# Variants of a minibinder against a DUF1858 domain-containing protein

The starting design is a 92-residue helical minibinder that rests mainly its second and third helices against the target, a DUF1858 domain-containing protein from Oscillospiraceae. All structures and outcomes here are computed predictions, with no experiment behind them.

Target sequence: MKYNSQTKLTDILAEYPWLPEELIKLDSRFKIVNTPIGKMMIKNATLADLSEKAGLSTDELLQKLREMVDRHNGI

Starting design: MTKKEKKYKVLEKHQENVDDLEEFLKTKKDMEKKVKENRKLLKEGKLSPEEAYKALAGIIFLAVLIWILLNYGDELKEVVKELKEERKKKNN

The predicted pose of the binder on its target:
Amino acid sequence: MKYNSQTKLTDILAEYPWLPEELIKLDSRFKIVNTPIGKMMIKNATLADLSEKAGLSTDELLQKLREMVDRHNGI
Amino acid sequence: MTKKEKKYKVLEKHQENVDDLEEFLKTKKDMEKKVKENRKLLKEGKLSPEEAYKALAGIIFLAVLIWILLNYGDELKEVVKELKEERKKKNN
């Protein structure tokens, strides 16, 4: 609910700092976002940009992201 | 410090990751394939909770990486080329 299609990816990663580590475990190519160049490149990415590339609606992406967070927190 | 000096220090730190950057550039098609596969698995609804978590996480991370390649792919190729040239000079 506090996130929408214009929410920056970097805000989400800052709120859930464990998330990059989980994603690297699934595919080591994600390591690039932890580099200074990678952080610069994703600065302007929004949930709308990600939903387009993921092939999901923004609402669906947010629902699934919330599920990931709840699972990590043990809720 | 100037913007050029800050950029140079960022590039110097990437010497440790130049091979990872190069691999990243090669794999866009594989990333797109995996996004489609994970989407299909999620829609079928047959995944365990753990499998569904991993498939969704995979879709999100690959979408980030594909977005980077579409917006910065040519710049990254030049950065990798420069880093490899600097590495060669240091080995002399």
């Amino acid at each position: 609910m506090k996130y929408n299609s214009q929410t920056k990816l970097t805000d989400i990663l800052a709120e859930y700092p464990w998330l990059p580590e989980e994603l690297i475990k699934l595919d080591s190519r994600f390591k690039i976002v932890n580099t200074p160049i990678g952080k610069m490149m994703i600065k302007n990415a929004t949930l709308a940009d990600l939903s387009e590339k993921a092939g999901l609606s923004t609402d669906e992406l947010l629902q699934k992201l919330r599920e990931m967070v709840d699972r990590h927190n043990g809720i | 410090m100037t913007k050029k000096e800050k950029k140079y220090k960022v590039l110097e730190k990437h010497q440790e990751n130049v091979d990872d950057l190069e691999e990243f550039l090669k794999t866009k098609k594989d990333m797109e394939k995996k996004v489609k596969e994970n989407r299909k698995l999620l829609k079928e609804g047959k995944l365990s909770p753990e499998e569904a978590y991993k498939a969704l996480a995979g879709i999100i991370f690959l979408a980030v990486l594909i977005w980077i390649l579409l917006n910065y792919g040519d710049e990254l190729k030049e950065v990798v080329k420069e880093l490899k040239e600097e590495r060669k000079k240091k080995n002399n």

Helix 3 lays F61, V64 and I68 across a hydrophobic surface that includes target F30, L50 and M41. Helix 2 packs against target I32 and forms salt bridges with target R29 and K31. Residues belong to the binder unless marked as the target's. Each mutant is made from, and compared with, the best design so far.

1. E50Q and K54Y alter a glutamate paired with target R71 and a lysine lying against target L26. The pair is predicted to be harmless and is not kept. Q50 only grazes target R71, while Y54 maintains the leucine contact, suggesting that the salt bridge is dispensable or its loss offset.

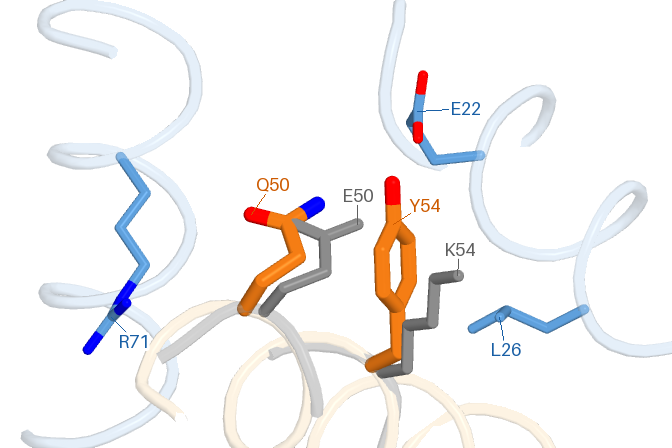
E50Q and K54Y with target E22, L26 and R71, showing old side chains in gray, new ones in orange and target residues in blue. These views use one predicted model apiece and draw its polar contacts as dashes; the text goes by what most predictions agree on, which may be fewer bonds.

2. D20E lengthens the helix 2 acid that pairs with target K31. Predicted binding is about the same, so D20 stays. E20 forms the same salt bridge, which apparently accommodates either length.

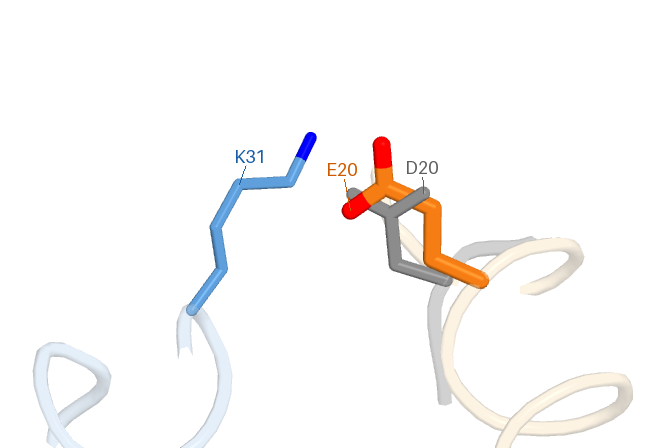
D20E beside target K31.

3. I59L and A63G change helix 3, where I59 meets target A54 and A63 sits against target L50, K53 and A54. The modelled interface holds level, and neither is retained. Both new residues make only faint contact; added packing elsewhere, including N17 against target T35, may compensate.

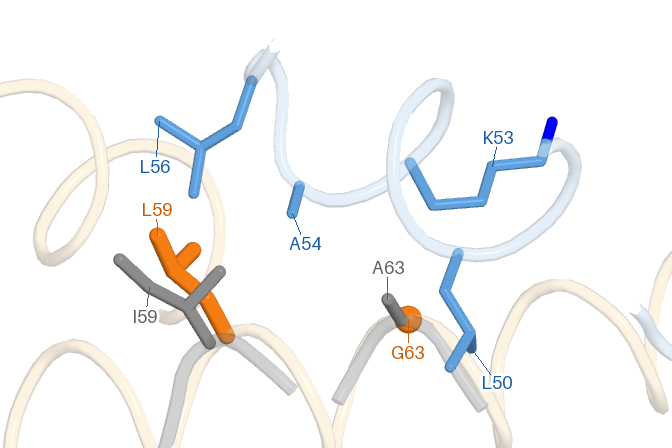
I59L and A63G with target L50, K53, A54 and L56.

4. K7I and L62N replace a helix 1 lysine with no lasting target contact and a helix 3 leucine that brushes target R29. Together they are predicted to strengthen binding and are carried forward. I7 and V10 now reach target I37, whereas N62 has no stable partner and some contacts with target R29 disappear. Removing a charge near this hydrophobic patch may help, but the two changes cannot be separated.

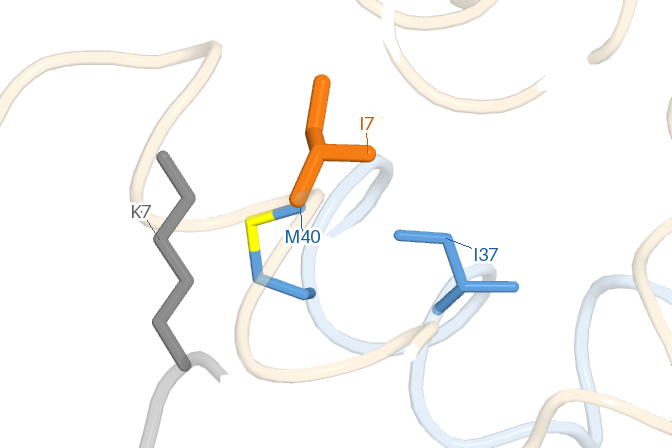
K7I near target I37 and M40, with the old binder laid onto the new pose.

5. K43F and L56S change a helix 2 lysine paired with target E60 and a helix 3 leucine against target K64 and M68. The modelled interface improves, and both are kept. F43 makes no persistent contact, S56 retains the leucine's partners, and A57, F61 and L65 gain packing. A smaller residue at 56 might let helix 3 settle better, although its contribution is not isolated.

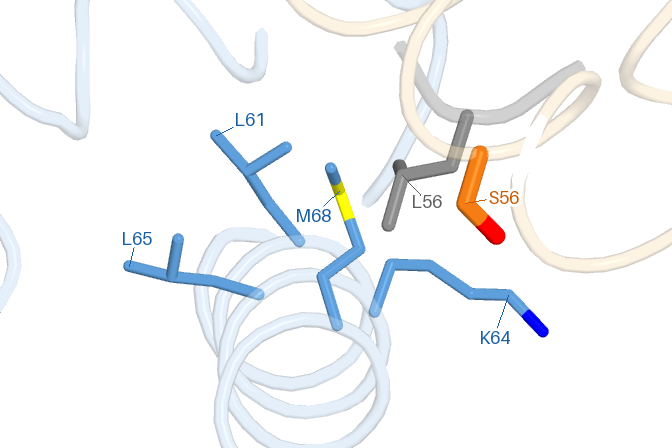
L56S among target L61, K64, L65 and M68.

6. P49A replaces a helix 3 proline whose backbone hydrogen-bonds to target R71. The change is predicted to be neutral and is left out. A49 scarcely reaches the arginine, implying that this bond contributes little.

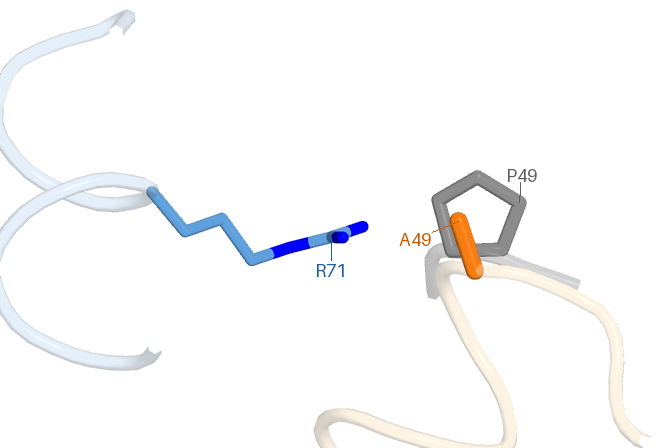
P49A beside target R71.

7. L70D puts an acid in place of a helix 3 leucine resting on target K53. The result is a predicted gain, and D70 joins the best design so far. It preserves the packing and adds a salt bridge to that lysine, making charge complementarity the likely reason.

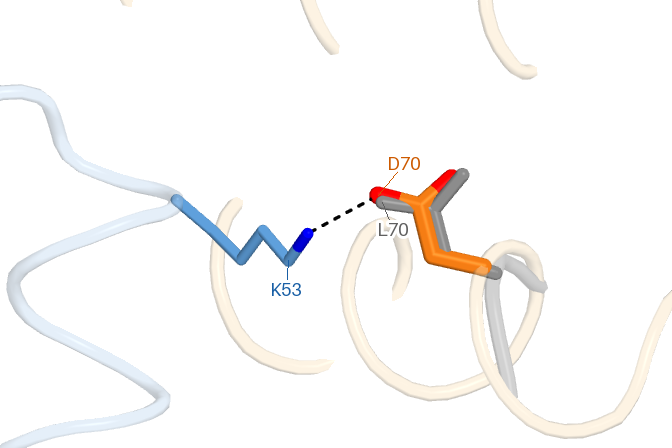
L70D beside target K53.

8. H14L and R39V alter a loop histidine against target P36 and a helix 2 arginine that hydrogen-bonds to the backbone of target A54 and touches target G55 and L56. The mutant is predicted to impair binding and is discarded. L14 keeps the proline contact, but valine's side chain cannot donate the hydrogen bond, and I59 and A63 also lose target A54. The missing bond is a plausible cause, though H14L may contribute.

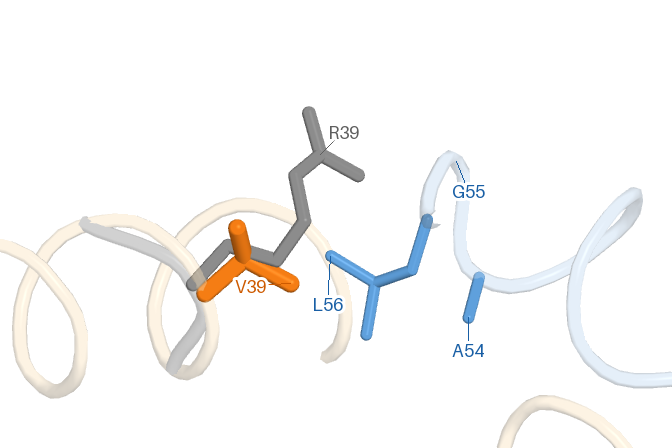
R39V with target A54, G55 and L56.

9. Y72F removes the hydroxyl from a helix 3 ring lying on target M41. Predicted binding is essentially unchanged, and Y72 remains. F72 contacts target M40 and M41, so the ring seems sufficient against these methionines.

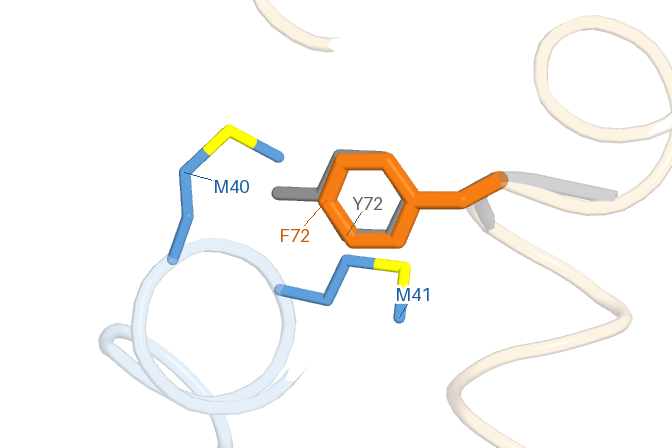
Y72F with target M40 and M41.

10. N17I and I68W change a helix 2 asparagine against target T35 and a helix 3 isoleucine against target M41 and I42. The modelled interface deteriorates, so both are dropped. I17 shifts to target I37, while W68 touches target I32, I37, G38 and M41 but misses target I42. M31 and L65 lose their packing with target R29. The bulky indole may displace neighbouring contacts, but N17I could share responsibility.

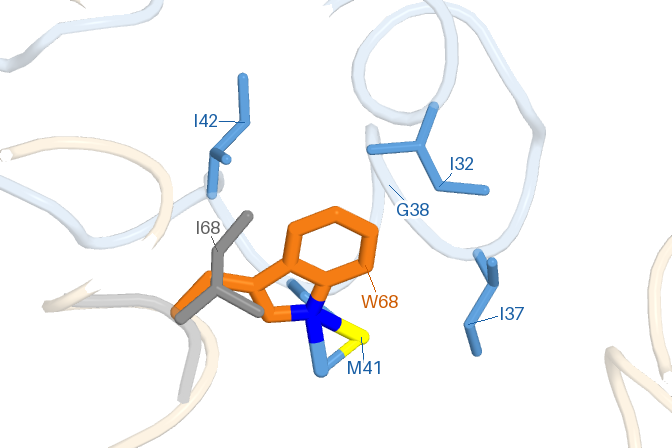
I68W among target I32, I37, G38, M41 and I42.

11. L11F and V35A enlarge a helix 1 residue touching target I37 and shrink a helix 2 residue touching target A54. Neither gain nor loss is predicted, and the pair is set aside. F11 keeps its partner, while A35 falls out of contact. Packing gained along helix 3 may balance that lost along helix 2.

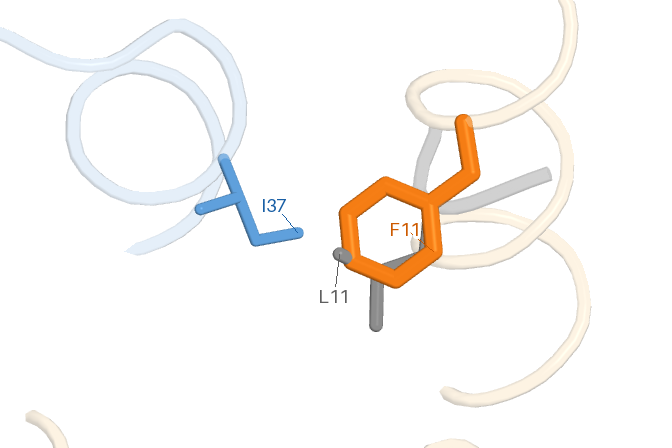
L11F beside target I37.

12. N17Q and R39K replace the asparagine against target T35 and the arginine bonded to the backbone of target A54. They are predicted to be harmless but are not adopted. Q17 keeps its contact, and K39 hydrogen-bonds to the backbone of target A54 and G55. Read alongside mutant 8, this suggests that position 39 benefits from a long hydrogen-bond donor.

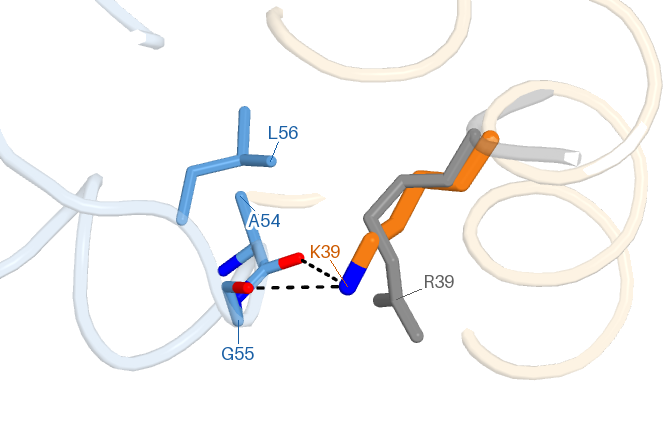
R39K with target A54, G55 and L56.

13. K54E reverses the charge of the helix 3 residue against target L26. The modelled interface fares about equally well, and K54 stays. Glutamate touches the leucine just as lysine and tyrosine do, so the contact probably depends on side-chain carbons more than charge.

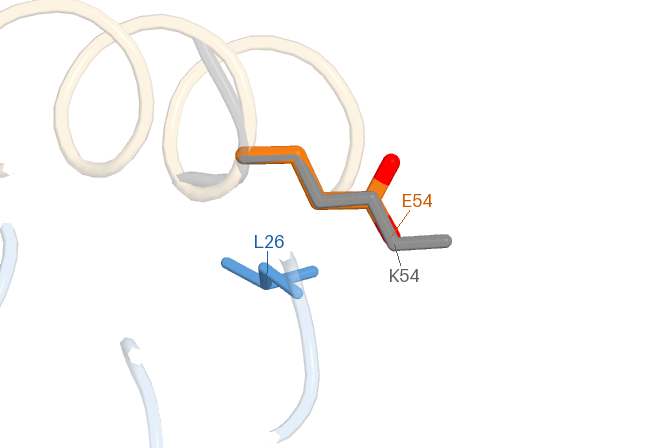
K54E beside target L26.

14. L11F and I60K change the leucine against target I37 and a helix 3 isoleucine that currently meets target L65. The combination is predicted to weaken binding and is rejected. F11 has no stable contact, K60 lies among target L61, K64 and M68, and R39 loses its bond to the target backbone. Since L11F is tolerated in mutant 11, the likelier cause is a positive charge placed among hydrophobic residues and beside another lysine.

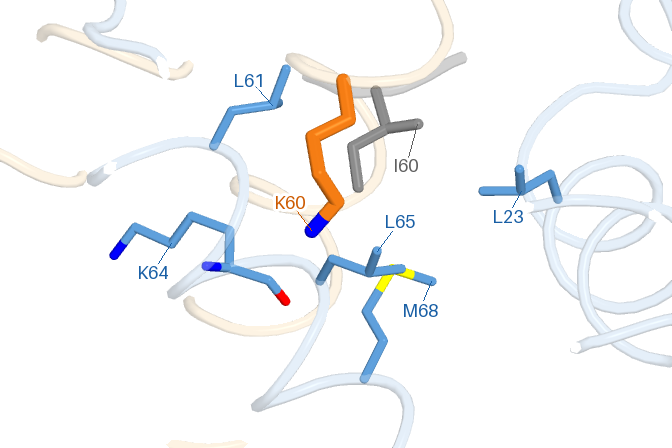
I60K among target L23, L61, K64, L65 and M68.

15. I7T and F24L reduce a helix 1 side chain against target I37 and a helix 2 ring against target I32. This mutant is predicted to improve binding and becomes the best design so far. T7 only skims target I37 and M40, L24 contacts both target R29 and I32, and D20 regains its salt bridge with target K31. Leucine may seat helix 2 better, though neither change is tested alone; isoleucine at 7 appears unnecessary.

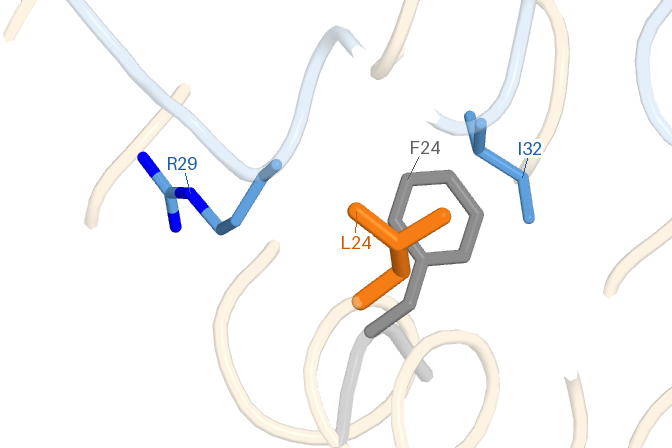
F24L with target R29 and I32.

16. F61I replaces the helix 3 ring that touches target L23, L26, D27 and F30. The change is predicted to be helpful and is kept. I61 retains these partners except target L26, and N62 gains a hydrogen bond to target R29. Some packing elsewhere is lost, so the benefit may come from a better fit that allows the new bond.

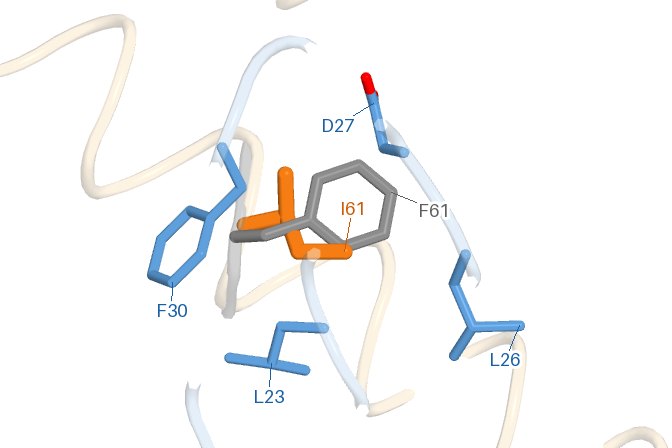
F61I among target L23, L26, D27 and F30.

The best design overall is mutant 16, which is predicted to bind far better than the start and has a confidently modelled interface. Its net changes are K7T, F24L, K43F, L56S, F61I, L62N and L70D.

Final design: MTKKEKTYKVLEKHQENVDDLEELLKTKKDMEKKVKENRKLLFEGKLSPEEAYKASAGIIINAVLIWILDNYGDELKEVVKELKEERKKKNN

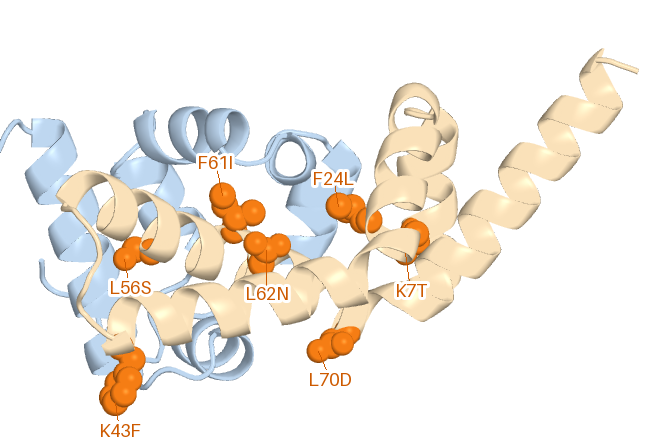
The final complex, with the target in pale blue, the binder in pale orange and side chains that differ from the start as orange spheres.

Against this target, the predictions favor a helix 3 face of medium-sized hydrophobic residues: I60 against target L61, I61 against target L23 and F30, V64 against target L9, F30 and L50, and I68 against target M41 and I42. W67, which like V64 is never varied, and an aromatic ring at 72 extend this face. Around it they favor an acid at 70 for target K53 and accept either acid at 20 for target K31. Paired changes support, less directly, leucine at 24, serine at 56, and arginine or lysine at 39 to reach the backbone of target A54. With the same caution, the predictions argue against lysine at 60, tryptophan at 68 and a short nonpolar residue at 39.